Target, a putative quinol monooxygenase from Bacillaceae: MHMVHVAIHVKEEFITPFKEAIKENASHSIQEEGVIAFDVLQDQEDNKRFTLVEIYKTPQDQKRHRETDHFLRFKSVIPQMLAEPYTIQTFDRIFSGIPRT
Parent antibody, heavy (VH) and light (VL) variable domains: VH: EVQLQQSGAELVKPGASVKLSCKASGYTSKFDFMHWVKQRPGRGLEWIGRIFPGYSIVKYNLKFKSKATLTVDKPSSTAYMQLSSLTSEDSAVYYCARPGYSGGGAMNYWGQGTTLTVSS VL: QAVVTQESALTTSPGETVTLTCRSSTGAGGFGNNVNWVQEKPRHLFTGLIGGTSNRVPGVPARFSGSLIGNKAALTITGAQTEDEAIYFCALLHNDVVVFGGGTKLTVL

Here is the predicted structure of the unmutated complex.
């Protein structure tokens, strides 16, 4: 399991366009063989801040994801919507639970 | 493949207004920015502004804020730039440029340019 | 008000490696993925070469590469060809504003 968090801070005027763009990218990303999960989270206290929670089978699957048309399309427009550069953290999963929802 | 076709050359008198067009063909999306750039000999390139067509969100270079007005006609995939109160300083070649489908760049594809001449 | 500075002119020969540079008056910080390189050929033919500092535009020859070197952005042409004779602009996207450098005229003799 290859776990990635992406922290994103958008400009106020681009909140709605960003949500549309990231939903399009995410909807294609969950169809990739190597993508286990692709959650888009909006901060409840600051609606300009988002976290992507991405889970891949392997690090190579993240590399393949970054070569897809839907990712490259997203990457080509997003920098102009951001208030600051996004950041990426990678994690090892040391415990996995199934939430009751 | 994105292609940008700009309107033809314009010869106008001082004090007039002109509206330049830039039609996009190929893949076009409400997520794509369109930038406008001015070129004069010896003055290099000046960024005028950009529009995000899906929501008509516009940002101008402060130098051009009272000179240029950027709009878009989404059904025809055509961006427009209106230049008002024309002077000889507005004589230039004007370009539209936009991001590509990949690569993360802001100005991957350029139109052929429109020559504007302001002459009394 | 950022000012972007490029060499005014460079001369190279076919087969040589040449590097064009781009420096911001606001210093080395903030280049990240914000640099674009554009080629102007005669008759106002503009072509995007590099976006996001290092990402080659599809269809651009592999001899073109973008990078950061110290406090400058760089466009490197590895094995210059005679058709690479052109004017090269860098553009910095910073704080939702685009600033162009003055352009570098590359001569290939």
């Amino acid at each position: 399991m290859h776990m990635v968090h992406v922290a994103i801070h958008v400009k106020e005027e681009f909140i709605t366009p960003f949500k549309e763009a990231i939903k399009e990218n995410a909807s294609h990303s969950i169809q990739e063989e190597g993508v286990i999960a692709f959650d888009v989270l909006q901060d409840q206290e600051d609606n300009k801040r988002f976290t992507l929670v991405e889970i891949y089978k392997t690090p190579q699957d993240q590399k393949r994801h970054r070569e897809t048309d839907h990712f490259l399309r997203f990457k080509s427009v997003i920098p102009q919507m951001l208030a600051e550069p996004y950041t990426i953290q990678t994690f090892d999963r040391i415990f996995s639970g199934i939430p009751r929802t | 493949e994105v292609q940008l076709q700009q309107s033809g050359a314009e010869l106008v008198k001082p004090g007039a207004s002109v509206k330049l067009s830039c039609k996009a063909s190929g893949y076009t999306s409400k997520f794509d920015f369109m930038h406008w750039v001015k070129q004069r000999p010896g003055r290099g390139l000046e960024w005028i502004g950009r529009i995000f067509p899906g929501y008509s969100i516009v940002k101008y270079n402060l130098k051009f804020k009272s000179k240029a007005t950027l709009t878009v006609d989404k059904p025809s995939s055509t961006a427009y730039m209106q230049l008002s109160s024309l002077t000889s300083e507005d004589s230039a070649v004007y370009y539209c440029a936009r991001p590509g489908y990949s690569g993360g760049g802001a100005m991957n594809y350029w139109g052929q340019g429109t020559t504007l001449t302001v002459s009394s | 008000q950022a000012v972007v500075t490029q060499e005014s002119a460079l001369t190279t020969s076919p087969g040589e490696t040449v590097t064009l540079t781009c420096r911001s008056s606001t210093g080395a910080g903030g280049f990240g993925n914000n640099v674009n390189w554009v080629q102007e050929k005669p008759r106002h033919l503009f072509t995007g070469l590099i976006g996001g500092t290092s990402n080659r535009v599809p269809g651009v020859p592999a001899r073109f590469s973008g990078s950061l070197i110290g406090n400058k952005a760089a466009l490197t042409i590895t094995g210059a060809q005679t058709e690479d004779e052109a004017i090269y602009f860098c553009a910095l996207l910073h704080n939702d504003v685009v600033v162009f450098g003055g352009g570098t005229k590359l001569t290939v003799l």

The antibody grips two neighbouring helices of the target and the loop before the first. The loop offers K11, E13 and F14. The first helix offers T16, P17, E20, A21 and E24, and the second R73, V77, Q80 and M81. Residues prefixed H: or L: belong to the antibody's heavy or light chain; those without a prefix belong to the target. Numbering is sequential along each chain as shown.

In the parent sequence, H:F31, H:F33, H:F52, H:Y55 and H:I57 cover the greasy patch around F14 and P17. H:K30 forms a salt bridge with E20, and L:D96 forms another with K11. Structures and binding effects here are all computational predictions; none has been measured.

What happens if the parent sequence takes three mutations at once: Y to R at position H:55, G to P at H:100 and Y to R at H:101? The variant is predicted to be deleterious. H:Y55 packs on T16 and P17 and hydrogen-bonds to E20, H:Y101 lies against R73, and H:G100 only skims S76. The model gives no reliable placement for the new side chains. One likely problem is arginine at H:101, which would bring positive charge towards the positive R73, but the three effects cannot be separated. The parent sequence stays.

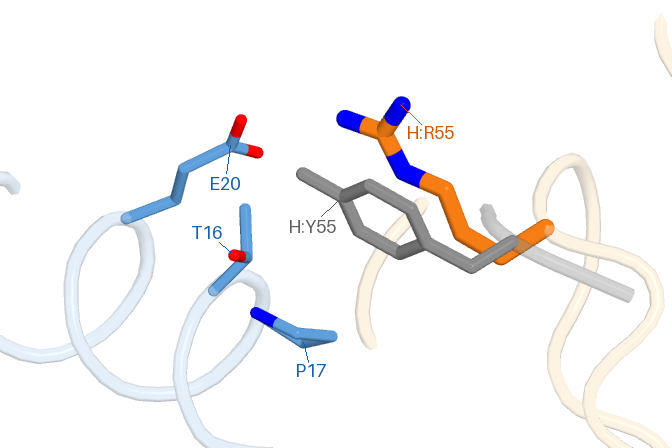
Y to R at position H:55, with the variant laid onto the earlier design's pose: old side chain gray, new one orange, target residues T16, P17 and E20 blue. Only one of the repeated predictions is pictured each time, with dashes for its possible hydrogen bonds; a bond that most other predictions lack is treated as absent in the text.

What if F becomes H at position H:52, P becomes L at H:99 and N becomes R at L:55? Again the predicted effect is negative, and the parent sequence is kept. H:F52 packs on F14, P17 and M81, while H:P99 and L:N55 make only marginal contact, near S76 and K75. The new contacts are not resolved with confidence. Histidine is more polar than phenylalanine, which probably suits this greasy pocket less well, though the other two mutations may share the blame.

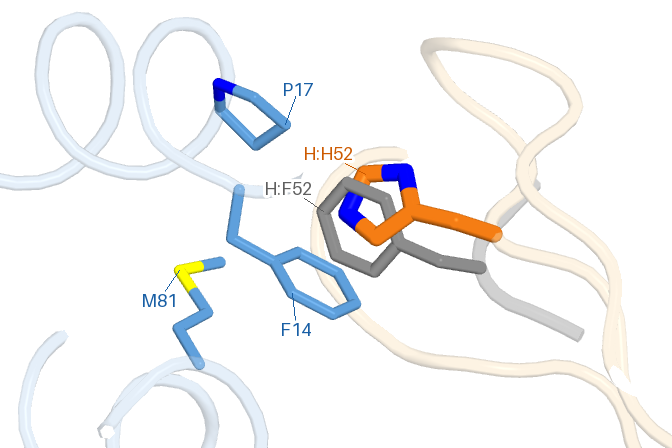
F to H at position H:52, with target residues F14, P17 and M81.

Now two glycines of the third heavy-chain loop change: G to S at position H:100 and G to K at H:105. Does the variant hold up? It does not; a loss is predicted, and the parent sequence remains. Both glycines sit at the edge of the interface, just touching S76. No trustworthy pose shows where the new side chains go. Lysine is a long, charged replacement for a residue with no side chain, so it may fit poorly there, but the pair does not reveal which mutation costs more.

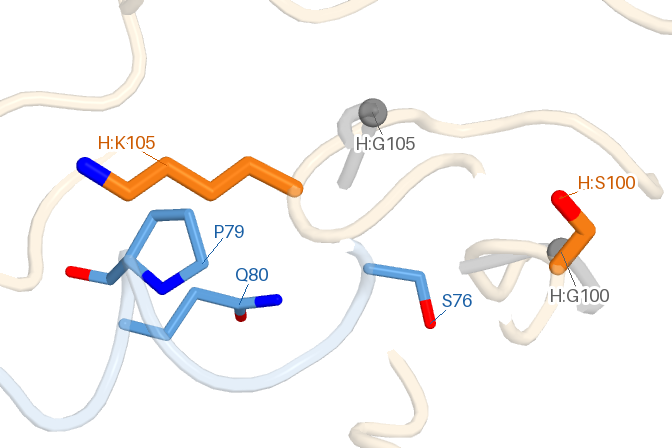
G to K at position H:105 and G to S at H:100, with the variant laid onto the earlier design's pose and target residues S76, P79 and Q80.

Can a single mutation in the light chain, L to W at position L:93, improve the parent sequence? The prediction is neutral, so the parent sequence is unchanged. L:L93 packs on Q80. Tryptophan is larger but still largely nonpolar, so it could plausibly do a similar job. Its own contacts are not confidently modelled, and the structure cannot confirm this.

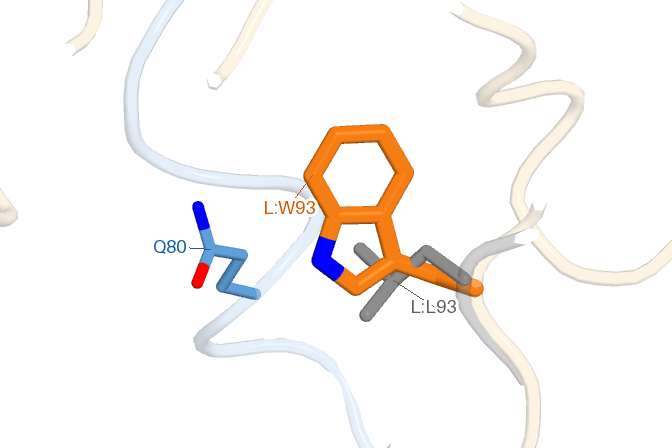
L to W at position L:93, with target residue Q80.

The same light-chain position can be made polar instead. What do L to Q at position L:93 and G to A at H:100 do together? They are predicted to be deleterious, and neither is kept. The parent's leucine rests on Q80, whereas H:G100 grazes S76. Glutamine gives up leucine's nonpolar surface, which may matter, but alanine at H:100 could equally be responsible, and the uncertain pose does not settle it.

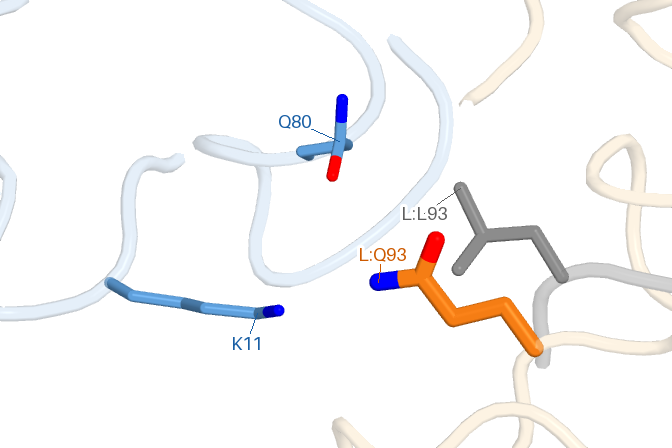
L to Q at position L:93, with target residues K11 and Q80.

Suppose D becomes H at position H:32 and A becomes Y at H:106. Is there a net gain? None is predicted: the variant comes out level with the parent sequence, which stays. H:D32 hardly reaches V77, but H:H32 packs on it and hydrogen-bonds to S76. H:Y106 remains as peripheral to Q80 as the alanine was. Meanwhile H:K30 loses its salt bridge with E20. The new contacts and the lost one may roughly cancel.

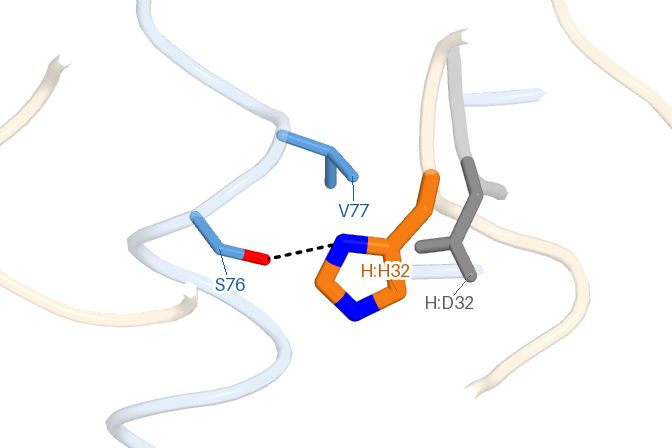
D to H at position H:32, with target residues S76 and V77.

How much can one small mutation matter, A to S at position H:106? Enough for a predicted loss, so the parent sequence is retained. H:A106 touches Q80 only lightly, and the serine cannot be placed reliably. The contacts do not explain this result.

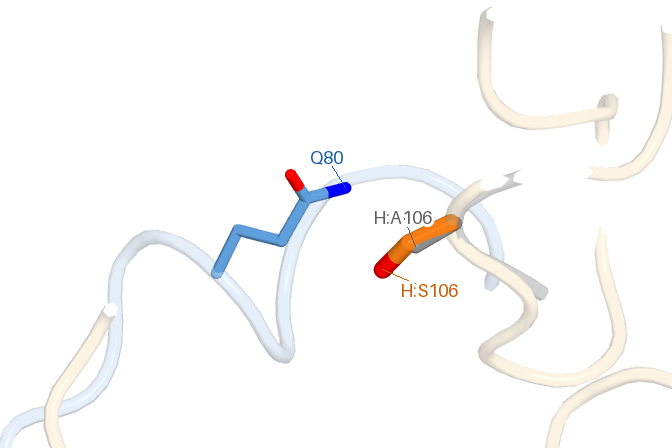
A to S at position H:106, with the variant laid onto the earlier design's pose and target residue Q80.

What if two tyrosines are replaced, Y to E at position H:27 and Y to N at H:101? The predicted effect is negative, and both tyrosines stay. H:Y101 packs on R73, while H:Y27 sits at the margin near E24 and R73. The variant's contacts are not dependable. Asparagine lacks the aromatic ring that tyrosine lays against R73, a reasonable partial explanation, but the share owed to H:27 is unknown.

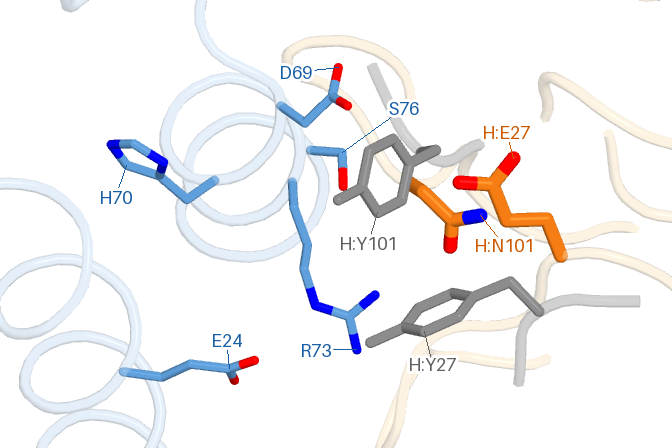
Y to N at position H:101 and Y to E at H:27, with the variant laid onto the earlier design's pose and target residues E24, D69, H70, R73 and S76.

Would the parent sequence tolerate K to S at position H:30, Y to W at H:55 and G to N at H:104? It is not expected to; the variant is predicted to be deleterious and is dropped. H:K30 and H:Y55 both engage E20, one by a salt bridge and the other by a hydrogen bond, while H:G104 only brushes K75 and S76. Serine carries no charge and tryptophan lacks tyrosine's hydroxyl, so the hold on E20 probably weakens. The pose is too uncertain to show it, or to divide the loss among the three.

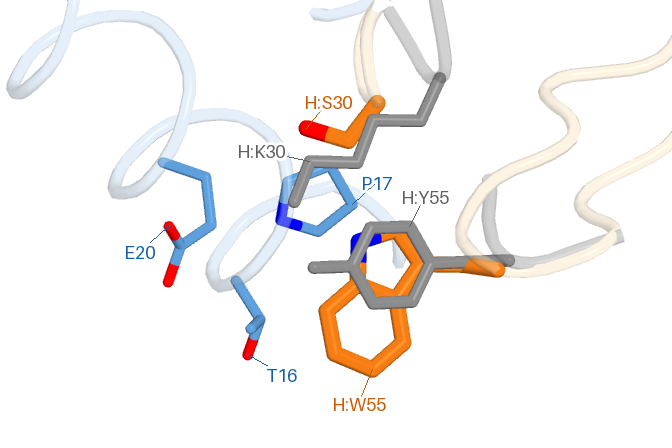
Y to W at position H:55 and K to S at H:30, with target residues T16, P17 and E20.

Two mutations seen earlier now meet: G to S at position H:100 and L to W at L:93. What does the pair do? It is predicted to be beneficial, and both mutations enter the parent sequence. The backbone of H:S100 now hydrogen-bonds to S76, where the glycine made only slight contact, and L:W93 packs on Q80 as the leucine did. Since tryptophan alone is neutral, the gain seems to need the serine, either by itself or in partnership. Serine alone is untested.

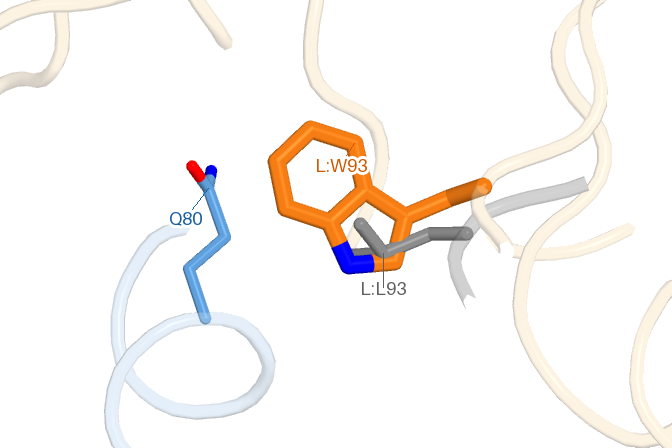
L to W at position L:93, with target residue Q80.

From this new parent sequence, what follows from P to V at position H:53, P to E at H:99 and H to Y at L:94? A further gain is predicted, and all three mutations are carried forward. H:P99 only skims S76 and V77, but H:E99 hydrogen-bonds to Q80, a polar partner that suits a polar side chain. Positions H:53 and L:94 have no steady contact with the target before or after. The whole pose also shifts: H:R50 gains a hydrogen bond to Q80, H:Y101 gains one to E24, and H:Y55 packs on E20. The trio therefore shares the credit.

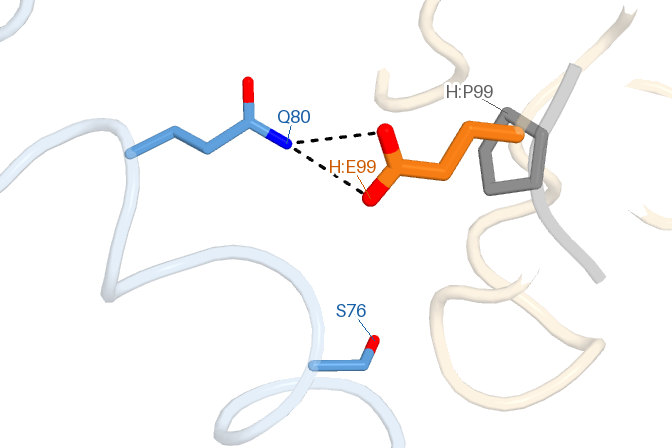
P to E at position H:99, with the old binder laid onto the new pose and target residues S76 and Q80.

What if the parent sequence takes F to E at position H:31 and Y to R at H:55? The variant is predicted to be strongly deleterious, and neither mutation is kept. H:F31 packs on E20 and A21; H:Y55 packs on P17 and E20 and hydrogen-bonds to E20. No firm pose exists for the replacements. Glutamate at H:31 would place negative charge beside the negative E20, a likely source of repulsion, though the two mutations are not separated.

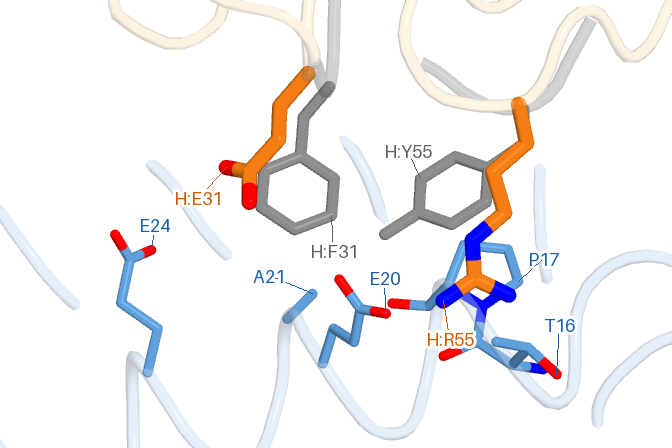
F to E at position H:31 and Y to R at H:55, with the variant laid onto the earlier design's pose and target residues T16, P17, E20, A21 and E24.

Could plain hydrophobic side chains serve instead, with F to L at position H:52 and Y to L at H:55? Here too a large loss is predicted, and the parent sequence stands. H:F52 covers F14, P17, V77 and M81, while H:Y55 holds P17 and E20. Leucine at H:55 cannot make tyrosine's side-chain hydrogen bond to E20, which may be part of the cost. The new contacts are unclear, and this pair alone does not say which leucine hurts.

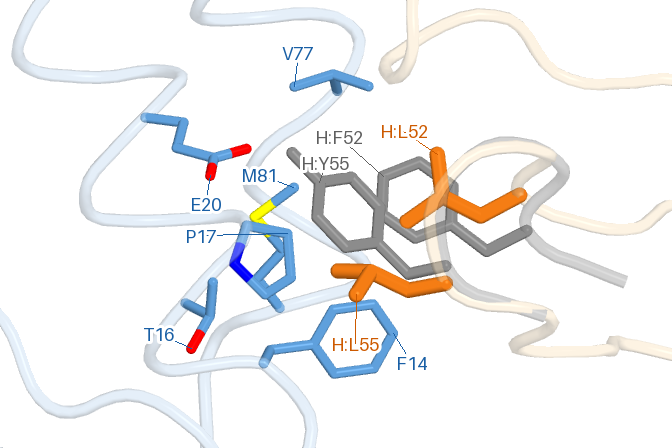
F to L at position H:52 and Y to L at H:55, with target residues F14, T16, P17, E20, V77 and M81.

What, then, does F to L at position H:52 do by itself? It is predicted to be beneficial, and leucine joins the parent sequence. H:L52 keeps its packing on F14 and P17 but gives up V77 and M81, while H:F31 and H:I57 both gain contact with P17. A smaller side chain that is still greasy may let its neighbours come closer. The comparison also places the harm of the preceding pair on leucine at H:55, at least when H:52 is leucine too.

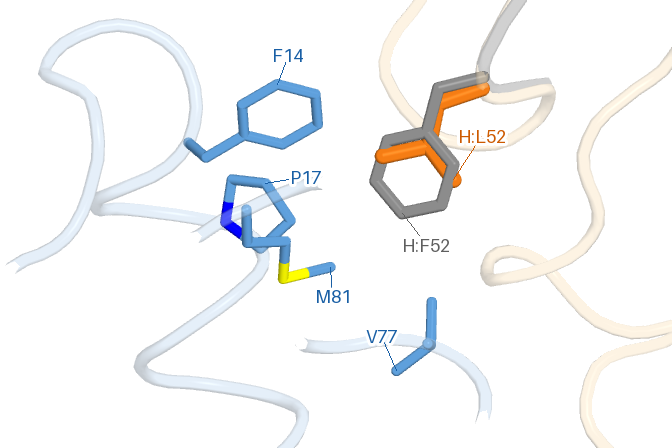
F to L at position H:52, with target residues F14, P17, V77 and M81.

Position H:99 now carries glutamate. What happens if proline returns there, E to P? A loss is predicted, and glutamate stays. H:E99 hydrogen-bonds to Q80; H:P99 has no steady contact, as its side chain cannot form such a bond. Other contacts go too: H:R50 with Q80, H:Y101 with E24 and H:F31 with P17. H:F33 gains packing on M81, which evidently does not compensate. As a single mutation, this supports glutamate in this background.

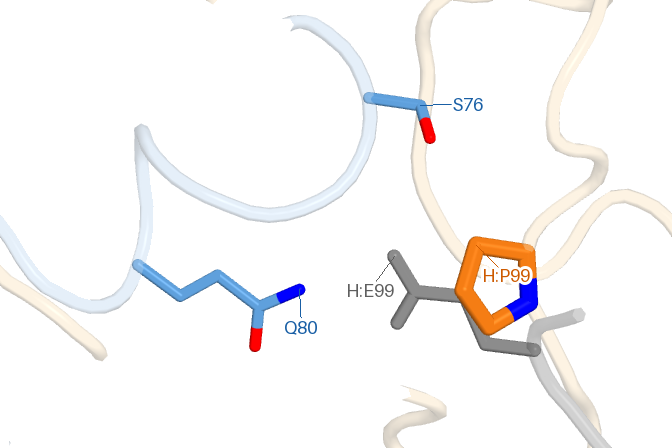
E to P at position H:99, with target residues S76 and Q80.

Is the ring at position H:31 needed, or will F to V do? Valine is predicted to be deleterious, so phenylalanine remains. H:F31 packs on P17, E20 and A21, whereas H:V31 reaches P17 and M81 but loses E20 and A21. Valine is smaller and has no ring, so it probably covers less of the helix. Nearby, H:Y55 stops packing on E20, and a backbone hydrogen bond to S76 passes from H:Y101 to H:G104.

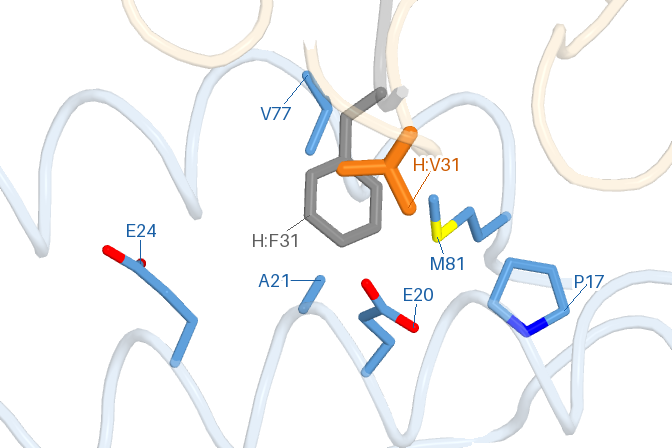
F to V at position H:31, with target residues P17, E20, A21, E24, V77 and M81.

What if G becomes A at position H:103, M becomes D at H:107 and V becomes I at L:35? The predicted effect is positive, and all three mutations are adopted. H:G103 has no steady contact, but H:A103 packs on D69; its small methyl group may be just enough to reach it. Positions H:107 and L:35 stay clear of the target. H:F31 adds V77 and M81, and H:Y101 adds S76. In exchange, hydrogen bonds from H:R50 and H:E99 to Q80, and from H:Y101 to E24, disappear. The gain belongs to the set, not to alanine alone.

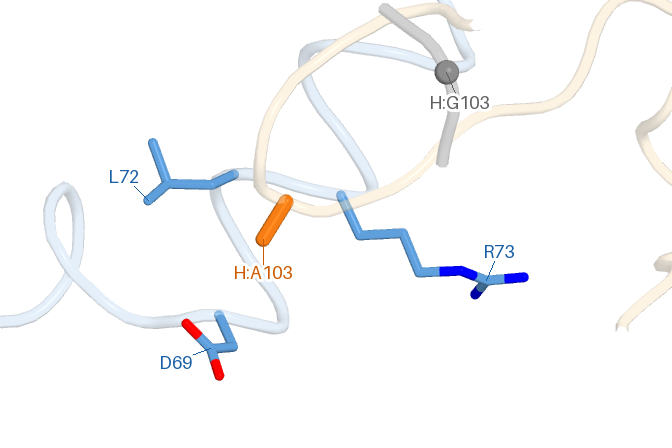
G to A at position H:103, with the old binder laid onto the new pose and target residues D69, L72 and R73.

This variant is the overall best, predicted to be far better than the starting antibody: VH: EVQLQQSGAELVKPGASVKLSCKASGYTSKFDFMHWVKQRPGRGLEWIGRILVGYSIVKYNLKFKSKATLTVDKPSSTAYMQLSSLTSEDSAVYYCARESYSAGGADNYWGQGTTLTVSS VL: QAVVTQESALTTSPGETVTLTCRSSTGAGGFGNNINWVQEKPRHLFTGLIGGTSNRVPGVPARFSGSLIGNKAALTITGAQTEDEAIYFCALWYNDVVVFGGGTKLTVL

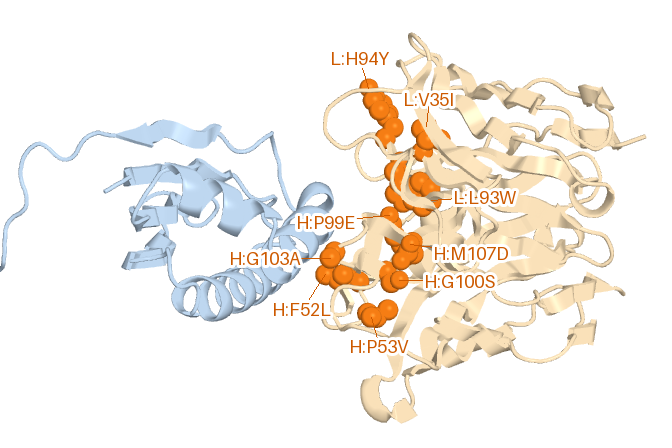
The whole final complex, with the target pale blue, the binder pale orange and the side chains that differ from the start shown as orange spheres.

What do the predictions favor against this target? Above all, a greasy heavy-chain surface over F14 and P17 that also answers the charge of E20. At H:55 they favor tyrosine, which packs on the first helix and hydrogen-bonds to E20. Arginine, tryptophan and leucine all appear in losing variants there, though only leucine's harm is isolated. At H:31 they favor phenylalanine: valine alone is worse, and glutamate belongs to a strongly deleterious pair. At H:52 a hydrophobic side chain looks right, with leucine ahead of phenylalanine; histidine fails, but only in company.

Around the second helix, tyrosine at H:101 is the safer choice, since arginine and asparagine both sit in losing sets. Glutamate at H:99 beats proline when tested alone, even though its bond to Q80 is absent from the final model. Serine at H:100 with tryptophan at L:93 works as a pair, while serine's own value remains open. Alanine at H:103 is promising but unisolated.

Some final contacts were never tested by mutation: H:F33 on F14 and Q80, H:I57 on E13, F14 and P17, L:F31 on the stretch from L82 to P85, and the salt bridge from L:D96 to K11. They are sensible to keep, without proof that they matter. The salt bridge from H:K30 to E20 also persists, yet one neutral variant loses it, so its weight is uncertain.

What the predictions advise against is losing tyrosine at H:55 or shrinking the ring at H:31. By inference, it also seems wise to avoid negative charge facing E20 and positive charge facing R73.